The target was the small ribosomal subunit protein bS16 from Candidatus Woesebacteria. Its binding site spanned several strands, their neighbouring loops and a helix near the C-terminus.

Target sequence: MVTIRLSRYGSKNSLFYRIVVVEKKRKQGGKPLDVIGFWNPTNDQKELKLDKLKSWVEKGASVTKAVEALVQKK

Starting binder, 92 residues: DLFERFRRARRRFMREQSAIAEEAGDDDESDEVLEEKILLMLMFQHLMGPGDRRAMRRFQQMTLSEQIEELREQIERRPEAFLEFYERHMPD

In silico complex, binder last:
Amino acid sequence: MVTIRLSRYGSKNSLFYRIVVVEKKRKQGGKPLDVIGFWNPTNDQKELKLDKLKSWVEKGASVTKAVEALVQKK
Amino acid sequence: DLFERFRRARRRFMREQSAIAEEAGDDDESDEVLEEKILLMLMFQHLMGPGDRRAMRRFQQMTLSEQIEELREQIERRPEAFLEFYERHMPD
Repeated sequence: MVTIRLSRYGSKNSLFYRIVVVEKKRKQGGKPLDVIGFWNPTNDQKELKLDKLKSWVEKGASVTKAVEALVQKK
Repeated sequence: DLFERFRRARRRFMREQSAIAEEAGDDDESDEVLEEKILLMLMFQHLMGPGDRRAMRRFQQMTLSEQIEELREQIERRPEAFLEFYERHMPD
């Protein structure tokens, strides 16, 4: 099962998140299948490759609540 | 009745988030805890509005339990904004 979720990235004082596509069964440090965006909550900087998101969802990927909320964020 | 919807949503939110924090250990870095902290960060941004980078940075460094308590105060200040976020993103 393939899931689109946020993944923590950066240091403790520069923490931000990547939006990643992963296989749900692999819970540890394997490489993501794709990286489709990022979010820096401190300065509210967001990038998302919406076409890639749609493509993965069409292939059956699930999307976490956090990613859904981030996508709908203005 | 908008006021009753707010009180019900606030009560559910606080109960649900407190239960998650209570089951998580202080050092829990599971995907489930990360998901909840991210949702709380998005709610905090929604309630606070733009521009206070210091407040967001401080909030990011809080534990899940601390974040829940901080949000309790902010929810009282912005009940309609809370209800909008909660009903859109967080109900089961």

Every structure and outcome here was computed, and none was measured. The starting binder laid helix 2 across target Y17, W39 and A66, with helices 3 and 5 adding contacts. Each variant was made from the current lead, initially this binder, and compared with it.

## Variant 1: Q45P/L71M

Binder Q45, in helix 2, rested against target K73, while L71 in helix 4 had no lasting target contact. The pair was predicted to be affinity-reducing and was dropped. P45 only grazed K73. Proline probably disturbed the helix, although L71M was not tested separately.

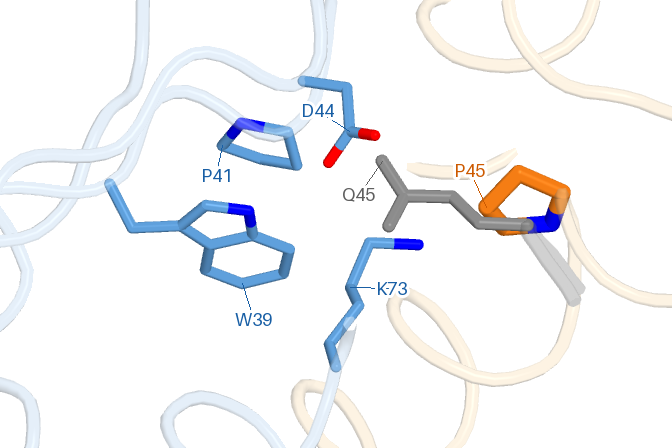
Q45P near target D44 and K73, with the old side chain gray, the new one orange and target residues blue. Here and below, any dashes link polar atoms that lie close in one sampled model; the text follows the consensus of the predictions, so the two can differ.

## Variant 2: D31N/E35Y/R88L

In helix 2, binder E35 hydrogen-bonded to target T64 and the backbone of K65 and A66. Binder D31 and R88 brushed target R5 and Q72, respectively. Following these changes, the target was expected to be bound far worse than by the current lead. No reliable binding arrangement emerged, possibly because tyrosine could not reproduce the carboxylate's hydrogen bonds.

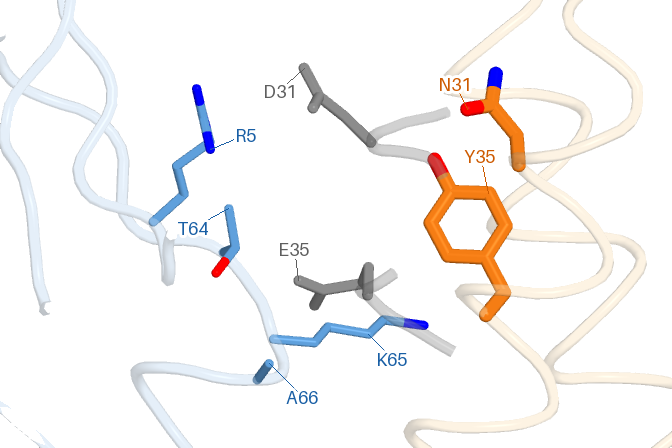
E35Y and D31N overlaid on the earlier pose, near target R5, T64 and A66.

## Variant 3: L34R/Q45R

Binder L34, in helix 2, lightly touched target L6, R8 and Y17, and Q45 lay against target K73. With both arginines, modelled engagement was severely impaired. R45 formed a salt bridge with target D44, but R34 merely skimmed target Q28, and binder L42 lost K73. Added positive charge may have been unwelcome near R8 and K73.

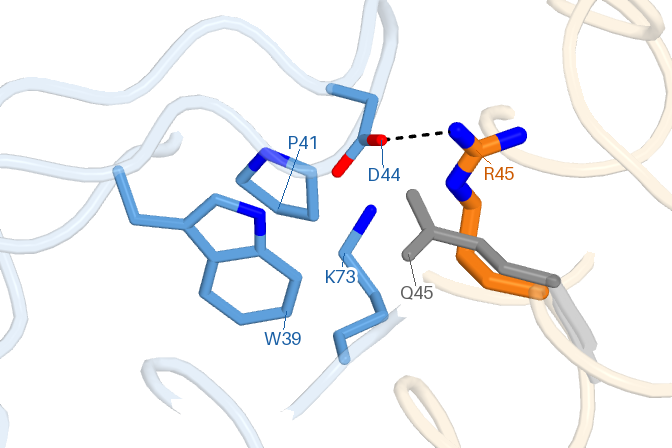
Q45R near target W39, D44 and K73.

## Variant 4: Q45E/R53K

Binder Q45 contacted target K73, and R53 in helix 3 contacted target N43. These changes did not appreciably alter predicted binding and were not kept. K53 touched target T42 and N43. E45 formed a salt bridge with K73 but sat near the target's acidic D44, so attraction and repulsion may have cancelled.

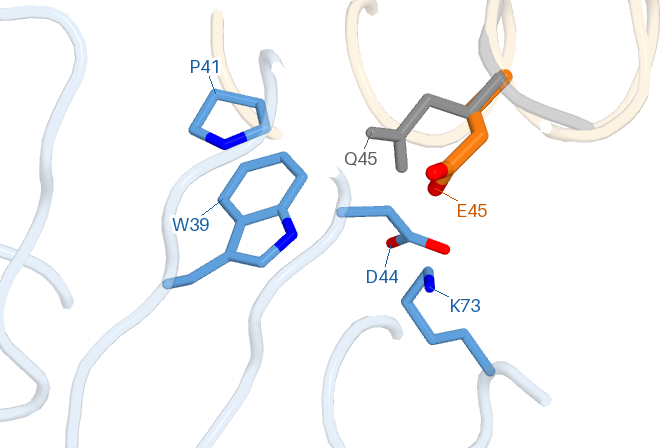
Q45E beside target D44 and K73.

## Variant 5: I38A/P91Y

Binder I38, in helix 2, nestled among target L6, Y17, W39 and A66, while P91 in the tail grazed target K65. This variant was a better predicted binder and became the current lead. A38 kept only Y17, and Y91 made no persistent contact. Binder E35 switched its backbone bonding to target L6, and binder L34 and Q60 gained target R8 and L15, respectively. A smaller residue perhaps let the helix settle differently, though neither change was isolated.

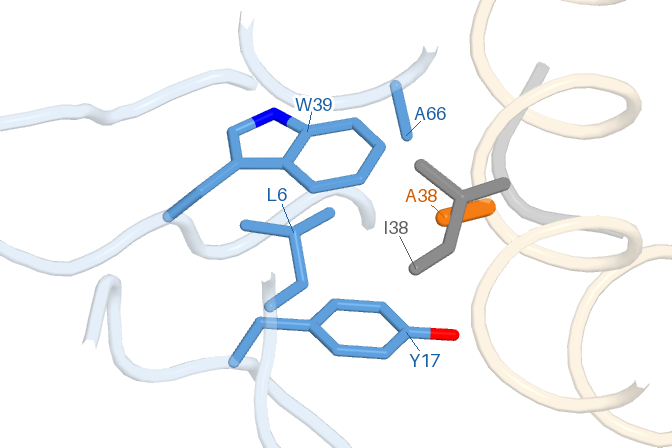
I38A among target L6, Y17, W39 and A66.

## Variant 6: E35D/R78H

Binder E35 now hydrogen-bonded to target T64 and the L6 backbone, while loop residue R78 had no steady partner. With the pair applied, computed binding was greatly reduced. D35 held T64 but lost L6, suggesting that aspartate, one carbon shorter, could not reach both.

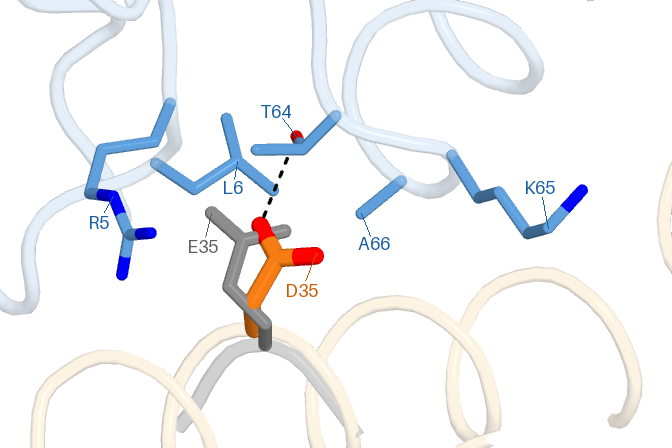
E35D near target R5, L6 and T64.

## Variant 7: L42F/Q61L

Binder L42, in helix 2, sat among target W39, A66, A69, L70 and K73, and Q61 in helix 3 skimmed target K12 and N13. In the modelled complex, the pair was affinity-reducing. L61 stayed peripheral, F42 lost A66, and binder M56 lost target P41. The larger ring may have displaced the binder.

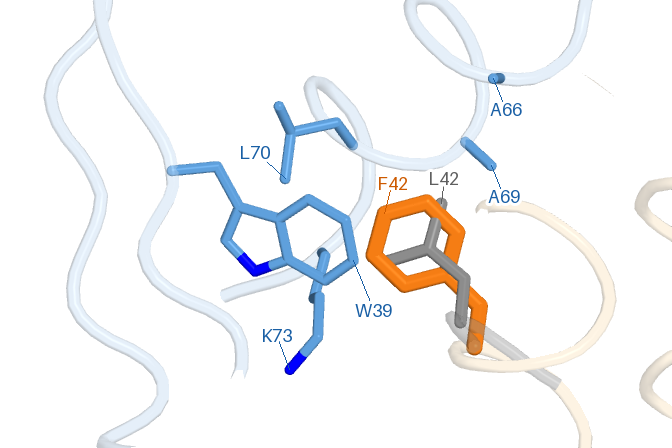
L42F among target W39, A66, A69 and L70.

## Variant 8: E35K/R57L/Q61L

Binder E35 bridged target L6 and T64, while R57 and Q61 in helix 3 lightly touched target loops. After these changes, the target was predicted to be bound far worse, and the binder could not be placed reliably. Lysine cannot accept hydrogen bonds as glutamate does, making E35K the likeliest cause.

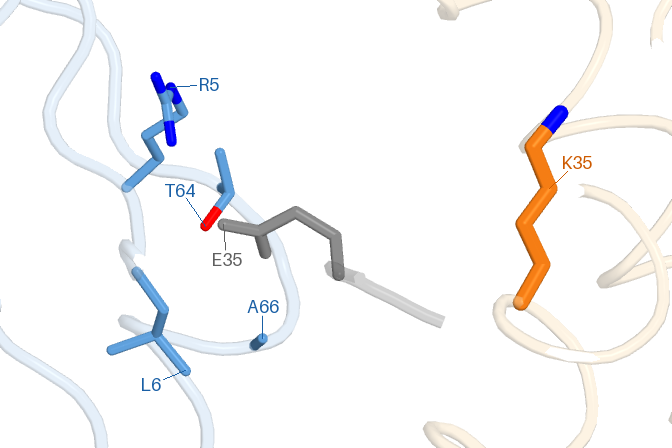
E35K overlaid on the earlier pose, near target R5, L6 and T64.

## Variant 9: E29Q/E35K

Binder loop residue E29 formed a salt bridge with target R8, and E35 bonded to target L6 and T64. Once the binder took on both changes, its predicted engagement was badly impaired. No convincing complex formed. Removing acids and adding lysine probably suited the target's basic R5 and R8 poorly.

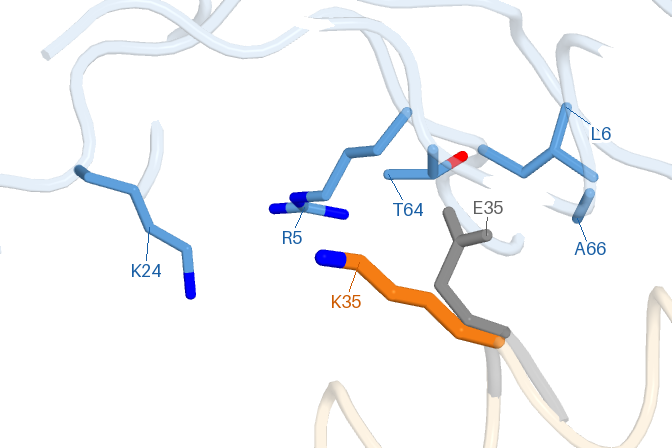
E35K overlaid on the earlier pose, near target R5, K24 and T64.

## Variant 10: L34F/A38Y/R88Y

Binder L34 leaned on target R8 and A38 on target Y17, while R88 in helix 5 grazed target Q72. The three aromatics sharply reduced predicted binding, leaving no trustworthy pose. Rings at positions 34 and 38 may have crowded helix 2 off the target's strands.

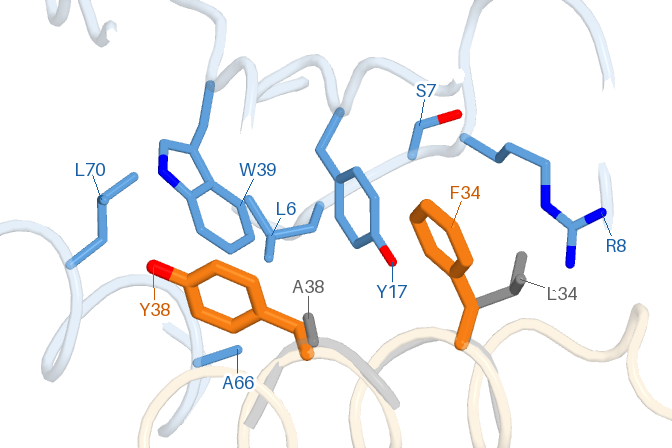
A38Y and L34F near target R8, Y17 and W39.

## Variant 11: D31P/M41A/Q60M

In helix 2, binder D31 formed a salt bridge with target R5, and M41 touched target Y17, W39 and P41. In helix 3, Q60 met target L15 and hydrogen-bonded to T42. The variant was a better binder by prediction and became the current lead. P31 and A41 made only faint contact, but M60 spread across L15, Y17 and P41. Methionine plausibly covered hydrophobic surface that M41 had vacated, and proline is often tolerated near a helix's start. The credit belonged to the set.

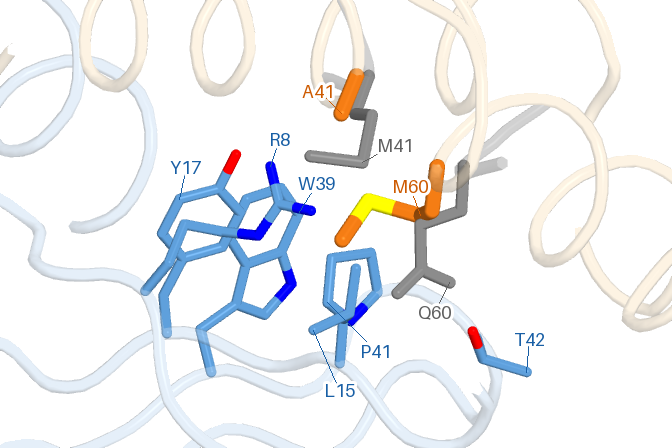
Q60M and M41A near target L15, Y17, W39 and P41.

## Variant 12: P31E/H89L

Binder P31 brushed target R5, and H89 in helix 5 rested on target A69 and Q72. With these changes, expected binding was much reduced. E31 contacted R5 and L89 kept both of histidine's partners, so the contacts did not explain the loss.

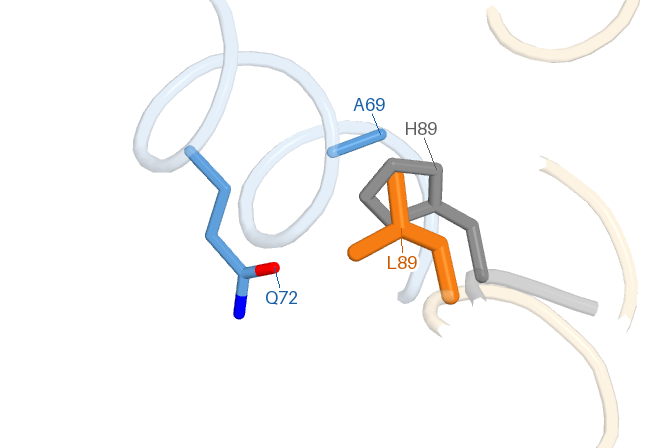
H89L beside target A69 and Q72.

## Variant 13: L39E/L42F

In helix 2, binder L39 lay against target K65 and A66, and L42 against target W39, A69 and L70. The pair was computed to be strongly affinity-reducing, with no dependable pose. Partly burying a charge may have compounded a poor fit of phenylalanine.

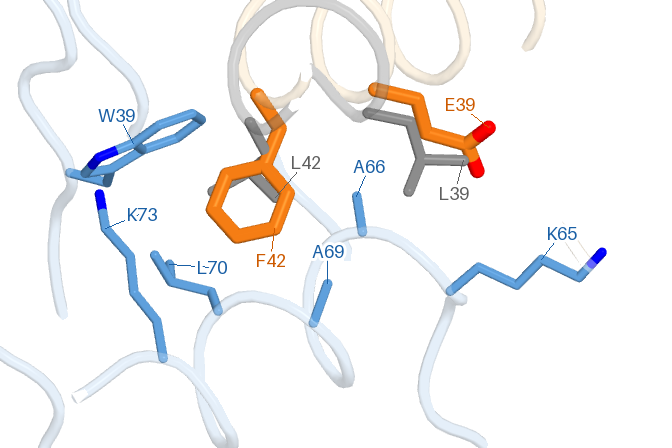
L42F and L39E near target W39, K65, A66 and L70.

## Variant 14: R10L/L34V

Binder R10, in helix 1, had no stable target contact, and L34 touched target R8. Following these changes, the target was predicted to be bound better, making this the current lead. V34 reached both R8 and target Y17, and binder A41 settled onto target W39. Compact valine may have fitted more closely, although L10, still without a partner, could have helped indirectly.

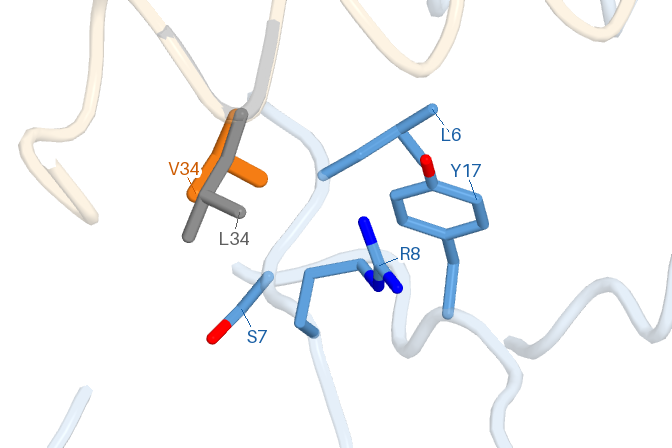
L34V near target R8 and Y17.

## Variant 15: Q45L/R53A/D92Q

Binder Q45 hydrogen-bonded to target D44 and K73, R53 contacted target T42 and N43, and terminal D92 grazed target K65. Modelled engagement was roughly preserved, and the changes were not kept. L45 touched D44, A53 touched T42, and Q92 had no regular partner. The lost polar contacts apparently contributed little overall.

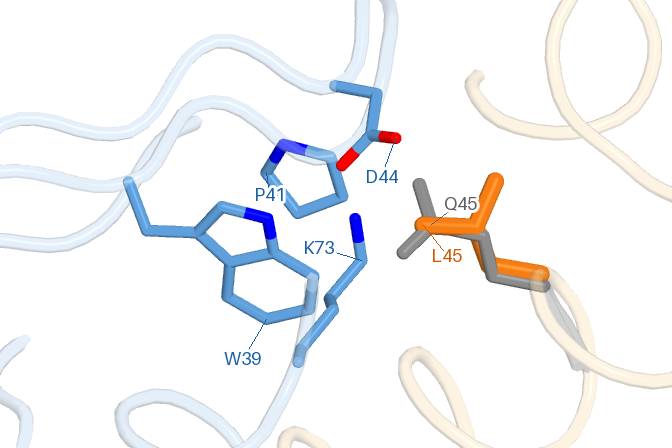
Q45L near target D44 and K73.

## Variant 16: P31V/E35W

Binder P31 and E35 both rested against target R5, with E35 also bonding to target L6 and T64. The pair greatly reduced computed binding, and no credible placement was found. Tryptophan was probably too bulky for this polar spot and lacked the carboxylate.

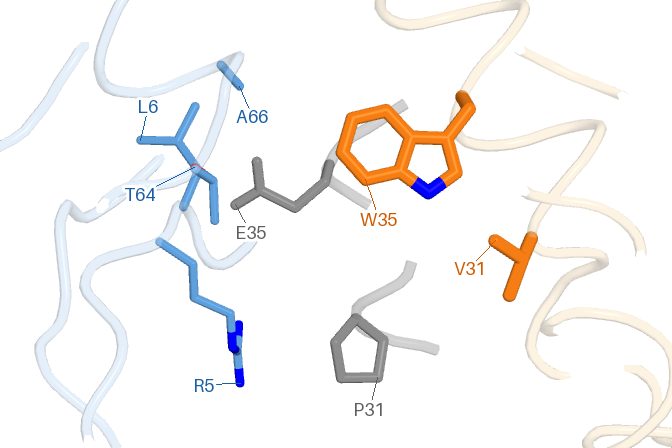
E35W and P31V overlaid on the earlier pose, near target R5, L6 and T64.

## Variant 17: K37Q/Y91A

Binder K37, in helix 2, sat near the similarly charged target R8, while Y91 had no lasting contact. The variant was predicted to be about as good a binder as the current lead, which stayed. Q37 and the backbone of binder D28 hydrogen-bonded to R8, but binder Q61 lost its bond to the target K12 backbone, perhaps offsetting the gain.

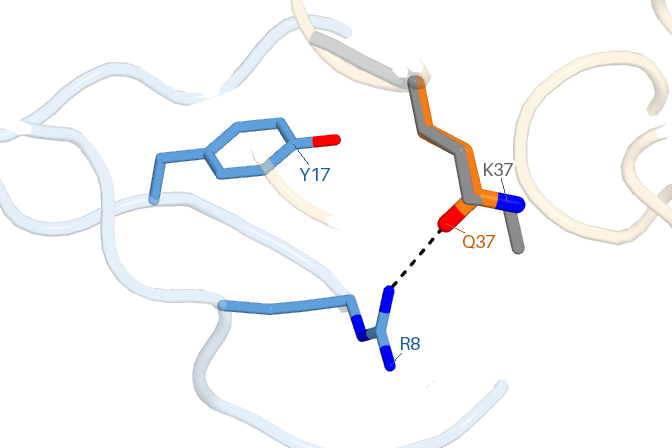
K37Q beside target R8 and Y17.

## Variant 18: L42H/Q45F

Binder L42 lay among target W39, A66, A69 and L70, and Q45 bonded to target D44 and K73. With both replaced, predicted binding fell steeply. H42 lost A66, and F45 touched D44 without either hydrogen bond. Since losing those bonds was tolerated in variant 15, polar histidine in a hydrophobic patch seemed the likelier cause.

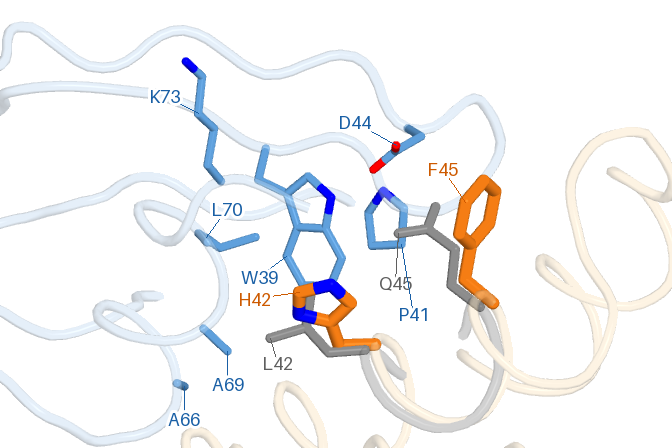
L42H and Q45F near target W39, D44, L70 and K73.

## Variant 19: E35W/M56L

Binder E35 engaged target R5, L6 and T64, and M56 in helix 3 lay on target P41 and T42. The pair was modelled as strongly affinity-reducing. As in variant 16, no reliable complex emerged, which pointed to the shared E35W.

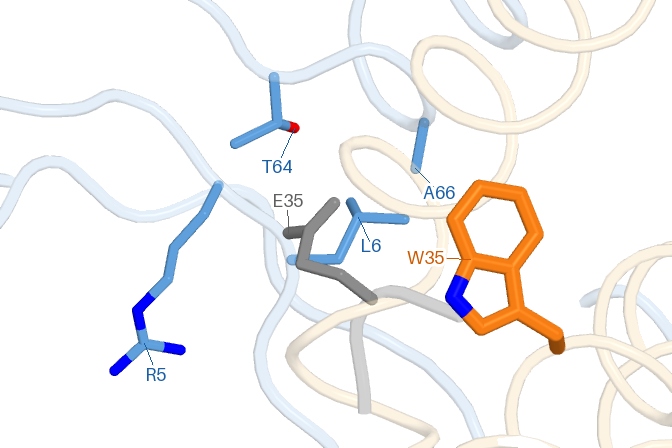
E35W overlaid on the earlier pose, near target L6, T64 and A66.

## The final design and what the predictions favored

Variant 14 was the best overall, with far better predicted binding than the start. It carried R10L/D31P/L34V/I38A/M41A/Q60M/P91Y.

Final sequence: DLFERFRRALRRFMREQSAIAEEAGDDDESPEVVEEKALLALMFQHLMGPGDRRAMRRFMQMTLSEQIEELREQIERRPEAFLEFYERHMYD

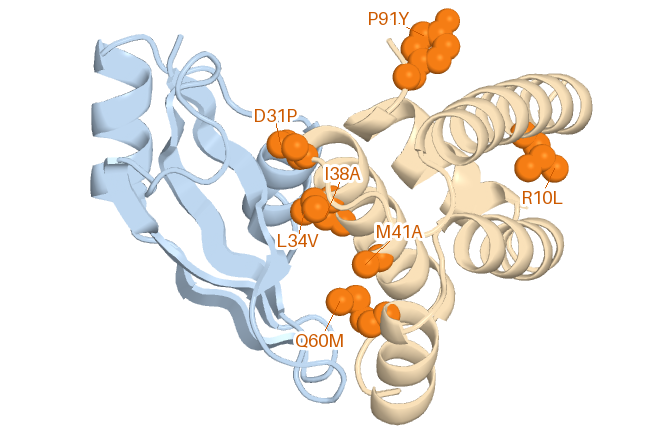
The final complex, with the target pale blue, the binder pale orange and side chains differing from the start as orange spheres.

The predictions favored an interface carried by binder helix 2, with glutamate at position 35 reaching target T64 and the L6 backbone beside R5. Every variant with a shorter, basic or aromatic residue there fared far worse, though each carried other changes too. Leucines at binder positions 39 and 42 suited the target's helix, and compact side chains at 34, 38 and 41 suited the surface around target Y17 and W39.

Around this core, the predictions favored methionine at binder position 60, over target L15, Y17 and P41, and keeping binder P31 and H89 together. Binder positions 37, 45 and 53 tolerated some substitution. The changes to avoid, all judged in combination, were replacing E35, large rings at 34, 38 or 42, charge at 34 or 39, and proline or arginine at 45.